Engineer: The binder, an antibody Fv, covers a patch of strands and neighbouring loops, rich in charged side chains, on the copper chaperone PCu(A)C from Methylosinus.

Target: MFCASGAVAFPLALFATATLAAPAAAAIEVERAWCATPPKGVKIGACYLALRNEGKTEDRLLGVEADAAAHVEMHVTKIADGVGRMRPLADGVALPAESVVDFREKGYHLMLVDLRGPLAEGETVRGTLRFERAGAQPVLFHVERPGAP

Starting Fv: VH: QVQLQESGPGLVKPSETLSLTCTVSGGSVSSDSWSWIRQPPGKGLEWIGYIKGIDLTNYNPSLKSRVTISVDTAKNQFSLNLNSVTAADTAVYYCARGGLLTTKTGWEARALDVWGQGTPVTVSS VL: DIVMTQSPLSLPVTPGEPASMSCRSSQSIRVGEYGNYLDWYLQKPGQSPQLLIYLASNRASGVSDRFSGSGSGTNFTLKISRVEAEDVGVYYCMQNLKRPRTFGPGTKVDIK

Predicted starting complex, target first:
């Protein structure tokens, strides 16, 4: 009659961390996330955002996924001799503690490769940001005309 | 329709700890950020700090050694403890939500969009 | 700390007329083209503050379109296109870029 009381104690060693468990709100706040509507027939989208690191330690954006595309690449455009050249951000994007990193200001782009369908103005793109320390975090990009903010 | 209500003693003796609680209705203390702000009599507003989730805290450095902000998820509350108070800590204390707002163009930003009514605290012997 | 200043500190107004006030920061609070981390609050007599404008120019929900915010970097303006009696109170700007968050001293708006 008393056997049931002991079984619960066994898994507690594995899940002592579960009481930490109301997950801390992510230290990285996603702001101003948007995508430009691509030209007709183009299967590559461009998206932008700002990331605020509210934590006291640095972090790094390592990768991005988006439901609307086969994969997402992170690139920087640098101007050399009047010509913009895109280079992959192979080491991700550094997010210093207590800072805001604006992708558009830095010349950073999220390239949505092999779009599954059109990106129409007013629609949303659901994605996932993968941070070195903060982990995976959802993002919602709002699709705008290319001249919109 | 999130609503915030401060509660706690209105009179605190010097050198003691001021303890205030903000009760959140119509929302979850586990989402958004939650701030304390104070206003000394006849003066402007001073940011004390905020908590996000249960453990991401940011405090005004001028108060850092004396201030603690914490969350009680079971009661849907967050609290302010200010140690070693003096007459300079006499103020109206406000709690506020750092809510996530959506602009017309669809991107998101945080601002103090909901405030409590404020609770006056006097530090006096 | 980023010091916020406001002018004028006292602004007498006539109902039906426009009003304008300014806020300055001791260093830039802009990150990127649209990231101006400046919010405006109104504290009506005997009330708690209420959010009017965030990110320099975005009206909070339920705020009349008589209110508009503008500016960038270190200089910001709040305008009321047609003042009403209910607009009386103290208007505070606040920067939300750096810790500590800091408020300006307020512009007190009163009816003449």
């Amino acid at each position: 009659m008393f056997c049931a009381s002991g079984a619960v104690a066994f898994p507690l060693a594995l899940f002592a961390t579960a009481t930490l468990a109301a997950p801390a709100a992510a230290a990285i706040e996603v702001e101003r996330a948007w995508c430009a509507t691509p030209p007709k027939g183009v299967k590559i989208g461009a998206c932008y955002l700002a990331l605020r690191n509210e934590g006291k330690t640095e972090d790094r954006l390592l990768g991005v996924e988006a439901d609307a595309a086969a994969h997402v690449e992170m690139h920087v455009t640098k101007i050399a001799d009047g010509v913009g050249r895109m280079r992959p951000l192979a080491d991700g994007v550094a997010l210093p503690a207590e800072s805001v990193v604006d992708f558009r200001e830095k010349g950073y782009h999220l390239m949505l490769v092999d779009l599954r369908g059109p990106l129409a103005e007013g629609e949303t793109v659901r994605g996932t940001l993968r941070f070195e320390r903060a982990g995976a975090q959802p993002v919602l990009f709002h699709v705008e005309r290319p001249g919109a903010p | 329709q999130v609503q915030l209500q401060e509660s706690g003693p209105g009179l605190v003796k010097p050198s003691e700890t001021l303890s205030l609680t903000c009760t959140v209705s119509g929302g979850s203390v586990s989402s958004d950020s939650w701030s304390w702000i104070r206003q000394p009599p006849g003066k402007g507003l001073e940011w004390i700090g905020y908590i996000k989730g249960i453990d991401l805290t940011n405090y005004n450095p001028s108060l850092k050694s004396r201030v603690t902000i914490s969350v009680d998820t079971a009661k849907n509350q967050f609290s302010l403890n200010l140690n070693s108070v003096t007459a300079a800590d006499t103020a109206v204390y406000y709690c506020a939500r750092g809510g996530l707002l959506t602009t017309k163009t669809g991107w998101e930003a945080r601002a103090l969009d909901v405030w409590g009514q404020g609770t006056p605290v006097t530090v006096s012997s | 700390d980023i010091v916020m200043t406001q002018s004028p500190l006292s602004l007498p107004v006539t109902p039906g007329e426009p009003a304008s006030m300014s806020c300055r920061s001791s260093q830039s609070i802009r990150v990127g083209e649209y990231g101006n981390y400046l919010d405006w609050y109104l504290q009506k007599p005997g009330q708690s503050p209420q959010l009017l404008i965030y990110l320099a120019s975005n009206r909070a929900s339920g705020v009349s379109d008589r209110f508009s915010g503008s500016g960038s970097g270190t200089n910001f303006t709040l305008k009321i296109s047609r003042v009403e009696a209910e607009d009386v109170g103290v208007y505070y700007c606040m920067q939300n870029l750096k810790r500590p968050r800091t408020f300006g001293p307020g512009t007190k708006v009163d009816i003449k």

Analyst: Numbering runs sequentially along each chain. VH lies near target E29 and E54, and VL near E31, R52 and V100. All structures and outcomes here are computed, not measured. Each mutant is compared with the baseline, the best design so far.

Engineer: VH G53, in CDR-H2, grazes target A25. Does G53N improve predicted binding?

Analyst: No, it is a large regression. The mutant has no reliable placement on the target. This spot may need glycine's small size or backbone freedom.

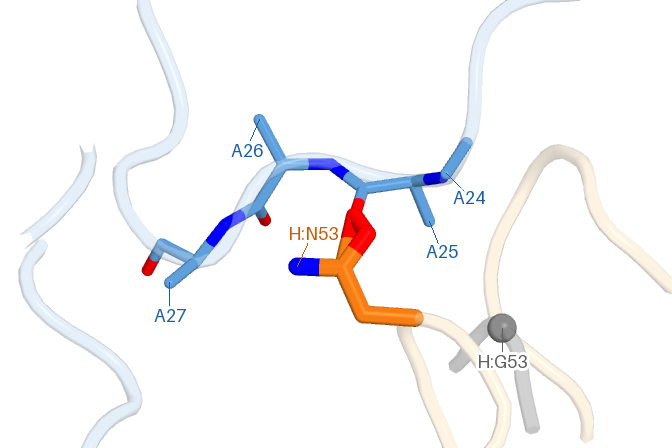
VH G53N near target A24 to A27, with the old side chain gray, the new one orange and target residues blue. Here and below, any dashes link polar atoms that lie close in one sampled model; some don't hold up in repeat predictions, and the text doesn't count them.

Engineer: VH D55 has no lasting target contact. Would you expect D55K to loosen the hold?

Analyst: No, the predicted hold is about the same. The pose moves and some contacts are exchanged, but lysine finds no steady partner either, which probably explains why reversing the charge matters little.

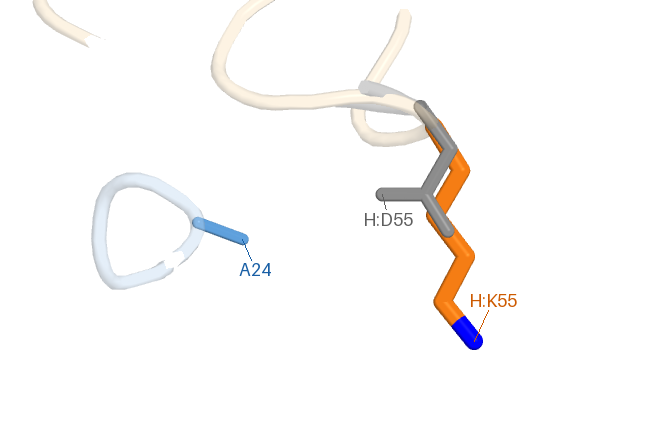
VH D55K near target A24.

Engineer: VH L100, in CDR-H3, brushes target E29. What's the predicted outcome of L100Y?

Analyst: A reduction. Tyrosine hydrogen-bonds to the backbone of target V30, while VH E108 loses its backbone bond to target R32. D55K loses that bond without penalty, so the contacts don't fully explain this.

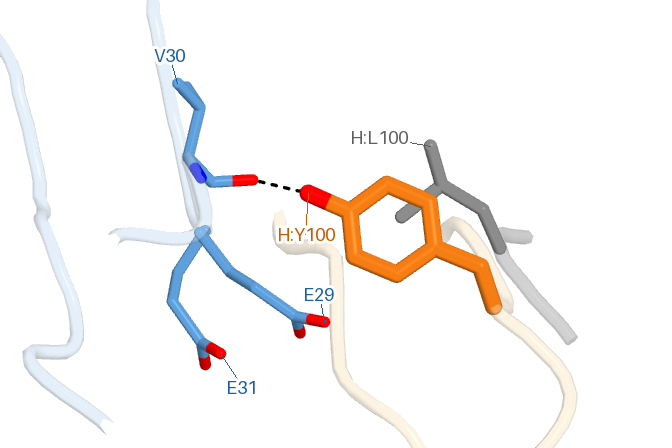
VH L100Y beside target E29, V30 and E31.

Engineer: The backbone of VL G32, in CDR-L1, hydrogen-bonds to target E105. Is G32D a predicted improvement?

Analyst: No, it is far worse, with no trustworthy pose. Aspartate may crowd the loop or be repelled by target D102 and E105.

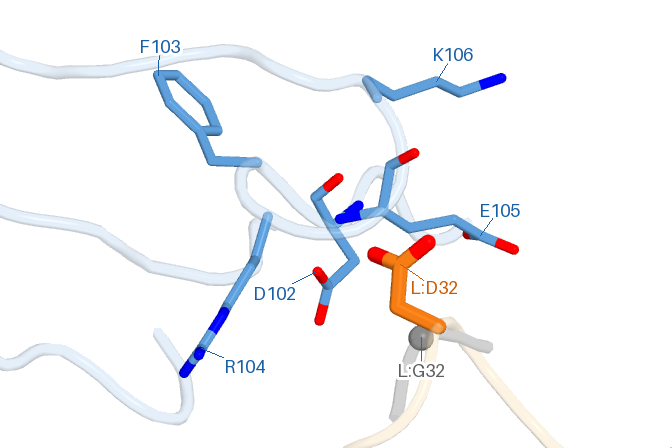
VL G32D, laid onto the earlier design's pose, near target D102 to K106.

Engineer: VL E33 just reaches target R104. Would E33L loosen the modelled hold?

Analyst: Yes, greatly, and the binding position becomes uncertain. Leucine may forfeit an attraction to the arginine, though such a faint contact hardly accounts for so large a loss.

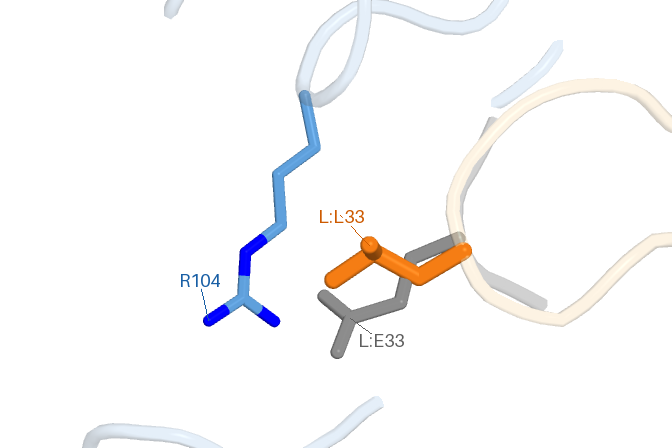
VL E33L near target R104.

Engineer: VH I54 lightly touches target A22. What's the computed outcome of I54L?

Analyst: An improvement, so I54L enters the baseline. Leucine skims target A21 instead. Moving the side chain's branch point may suit the loop, but the contacts offer no clear reason.

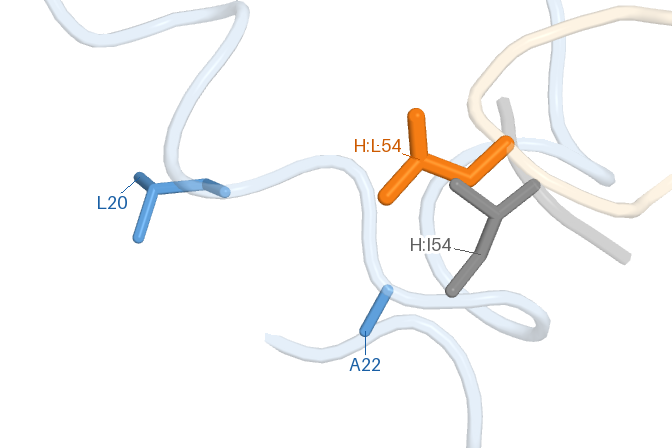
VH I54L near target L20 and A22.

Engineer: VL Y37 hydrogen-bonds to target E31 and R32 and rests against R52. Does Y37E improve predicted binding?

Analyst: No, it is a severe regression, without a dependable pose. Despite the nearby arginines, glutamate probably suffers from facing target E31, and the ring's packing is given up too.

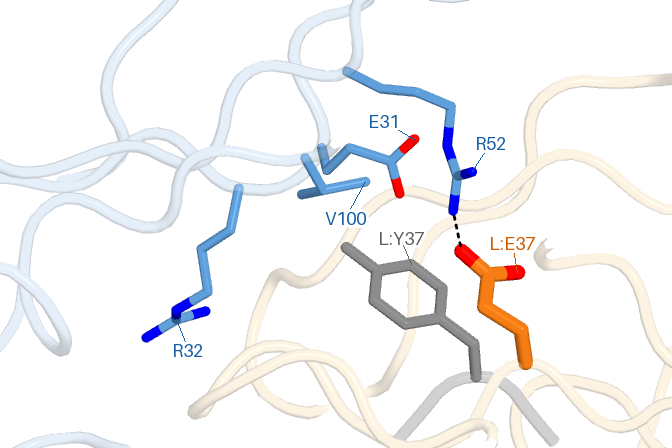
VL Y37E among target E31, R32, R52 and V100.

Engineer: VL Y34 lies against target P149. Would you expect Y34F to loosen the hold?

Analyst: Yes, the predicted hold loosens. Phenylalanine still meets P149, but the pose shifts and CDR-H3 rearranges its contacts. The hydroxyl seems to matter, although no hydrogen bond to the target explains why.

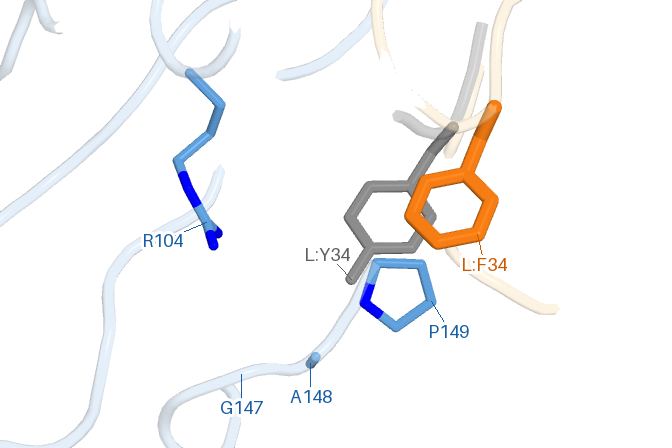
VL Y34F near target R104 and G147 to P149.

Engineer: VH K52 forms salt bridges with target E29 and E54 and hydrogen-bonds to the A26 backbone. What's the predicted outcome of K52N?

Analyst: A large reduction. Asparagine merely leans on target A25, and the pose moves. Short and neutral, it cannot pair with the glutamates as lysine does, which is the likely cause.

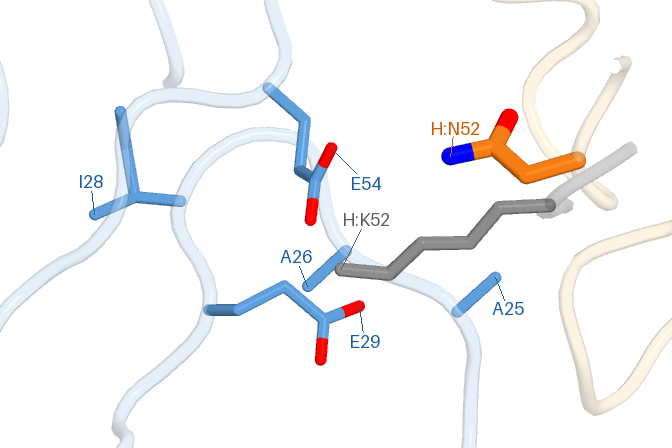
VH K52N near target A25, A26, E29 and E54.

Engineer: VL V31 sits against target V100, its backbone hydrogen-bonded to target R32. Is V31W an improvement in modelled binding?

Analyst: No, it is much worse, and no convincing complex emerges. Tryptophan is probably too bulky for the space valine fills.

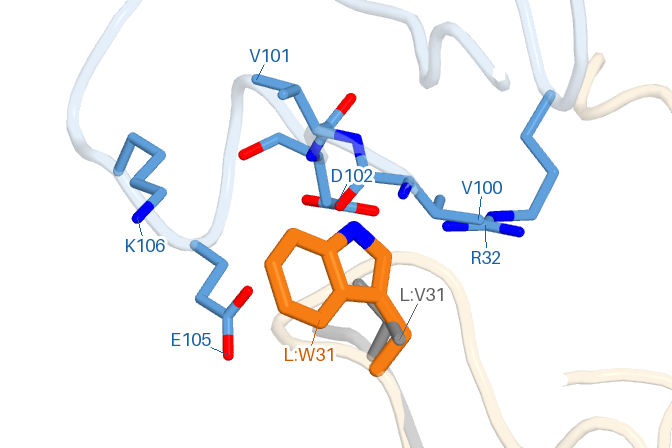
VL V31W, laid onto the earlier design's pose, near target R32, V100 and D102.

Engineer: With I54L in place, VH G53 grazes target A21 and A26. Would G53N loosen the predicted hold on this baseline?

Analyst: Yes, sharply. This time asparagine settles against target A26 and hydrogen-bonds to its backbone, yet that does not rescue the mutant. Both results suggest that the loop needs glycine more than extra contact.

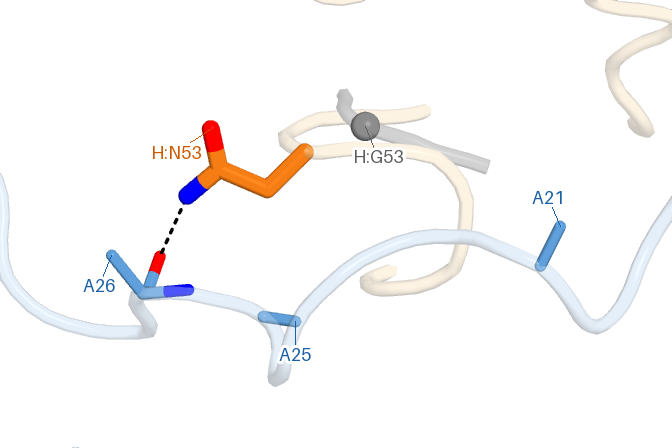
VH G53N near target A21, A25 and A26.

Engineer: VL G35 makes glancing contact with target R32. What's the computed outcome of G35F?

Analyst: A steep reduction, leaving the pose in doubt. A phenyl ring likely has no room here, or the loop depends on glycine's flexibility.

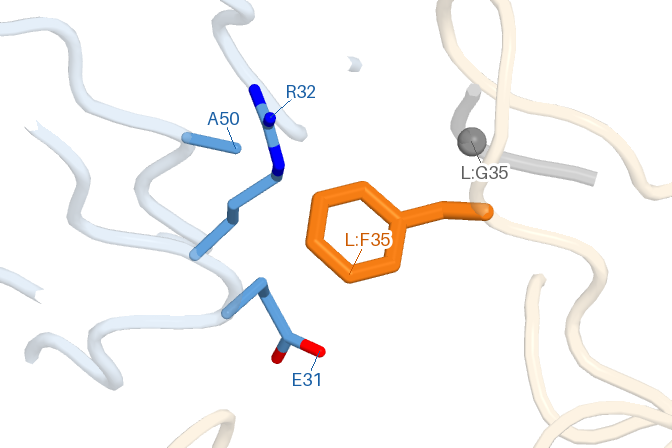
VL G35F near target E31, R32 and A50.

Engineer: VH E108, in CDR-H3, makes a backbone-to-backbone hydrogen bond with target R32. Does E108T improve predicted binding?

Analyst: Yes, and it joins I54L in the baseline. Threonine hydrogen-bonds to the backbone of target V30, and its own backbone pairs with that of E31. VH W107 trades target W34 and P149 for A50, while VH T105 reaches R32 and P149. A small polar residue plausibly fits this strand better, and it removes a negative charge near target E29 and E31.

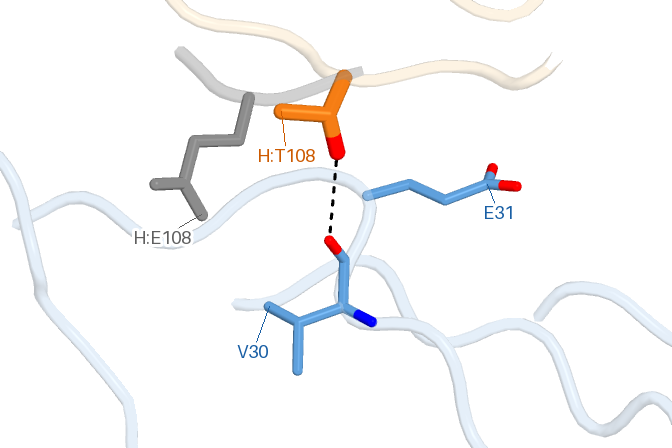
VH E108T beside target V30 and E31.

Engineer: VH K52 still bridges target E29 and E54 and bonds to the A26 backbone. Would you expect K52R to loosen the hold?

Analyst: Yes, it is predicted to loosen. Arginine keeps the A26 bond and the E29 salt bridge but only rests against E54, and VH T108 loses its bond to target V30. Charge alone seems insufficient, and lysine's slimmer tip may serve both glutamates better.

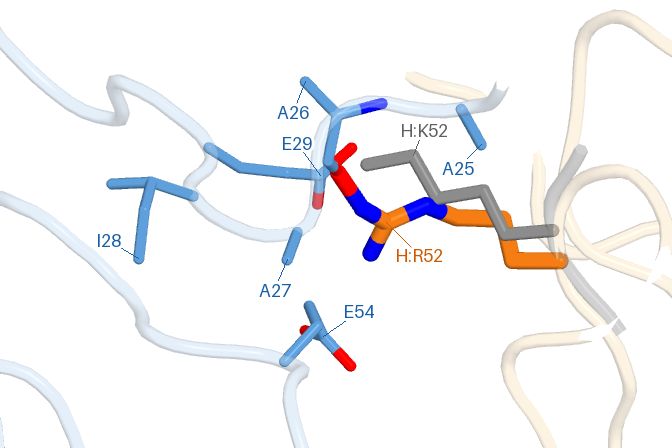
VH K52R near target A26, E29 and E54.

Engineer: VH L100 still brushes target E29. What's the predicted outcome of L100R?

Analyst: No meaningful shift, so leucine stays. Arginine forms a salt bridge with E29 and bonds to the target V30 backbone, while VH T108 loses its own bond there. As with tyrosine, the gain costs position 108 a hydrogen bond, though here the salt bridge may compensate.

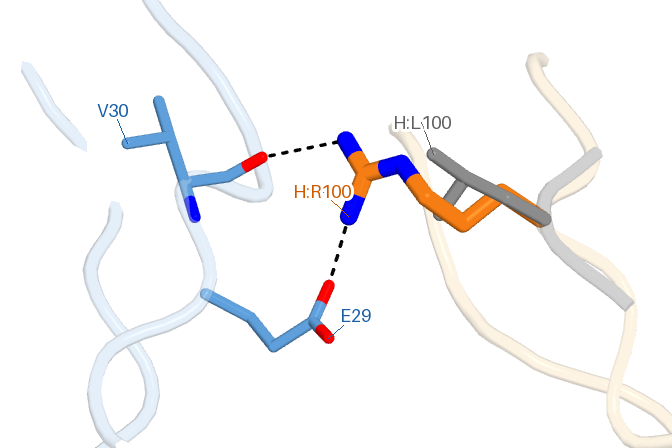
VH L100R beside target E29 and V30.

Engineer: VL Y37 now hydrogen-bonds to target E31 and lies against both it and V100. Does Y37R improve computed binding?

Analyst: Yes, and it is kept. Arginine forms a salt bridge with E31, and VH W107 gains a hydrogen bond to the backbone of target P149. The new charge sits close to target R52, but together with Y37E, this suggests that complementing E31 matters more.

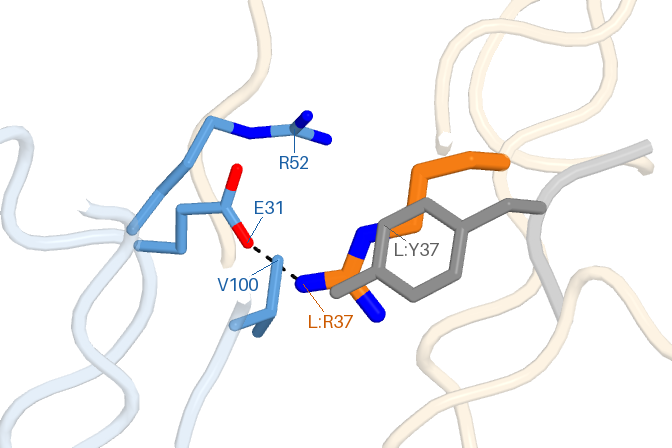
VL Y37R among target E31, R52 and V100.

Engineer: Which design comes out best overall?

Analyst: The one carrying VH I54L, VH E108T and VL Y37R. Its predicted binding is far better than that of the starting design, and its modelled interface is confident.

Final Fv: VH: QVQLQESGPGLVKPSETLSLTCTVSGGSVSSDSWSWIRQPPGKGLEWIGYIKGLDLTNYNPSLKSRVTISVDTAKNQFSLNLNSVTAADTAVYYCARGGLLTTKTGWTARALDVWGQGTPVTVSS VL: DIVMTQSPLSLPVTPGEPASMSCRSSQSIRVGEYGNRLDWYLQKPGQSPQLLIYLASNRASGVSDRFSGSGSGTNFTLKISRVEAEDVGVYYCMQNLKRPRTFGPGTKVDIK

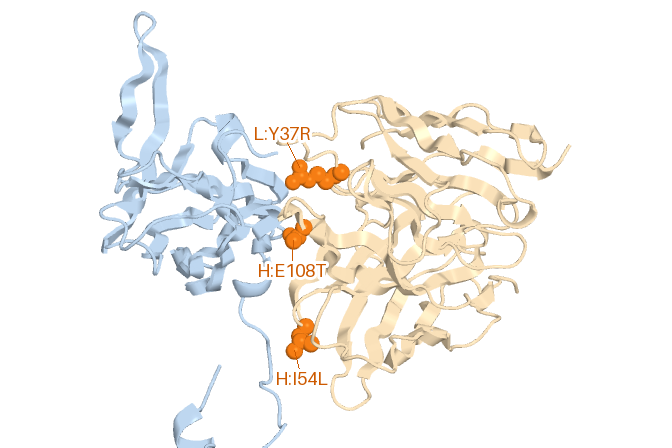
The whole final complex, with the target pale blue, the binder pale orange and the side chains that differ from the start as orange spheres.

Engineer: What does this target want from a binder?

Analyst: The predictions favor well-placed positive charges against its glutamates: lysine at VH 52 for target E29 and E54, and arginine at VL 37 for target E31. VH R110 and VL R99 also pair with target E29 and E98, though neither is tested by replacement. Threonine is preferred to glutamate at VH 108, where it bonds to the target backbone at V30 and E31. Leucine is preferred to isoleucine at VH 54, a compact valine suits VL 31 against target V100, and tyrosine suits VL 34 against target P149.

The predictions argue against replacing the glycines at VH 53, VL 32 and VL 35, at least with the residues tried, and against leucine at VL 33, tryptophan at VL 31 or an acid at VL 37. Extra positive charge at VH 55 or VH 100 brings no predicted gain, and new hydrogen bonds from VH 53 or VH 100 do not pay for themselves.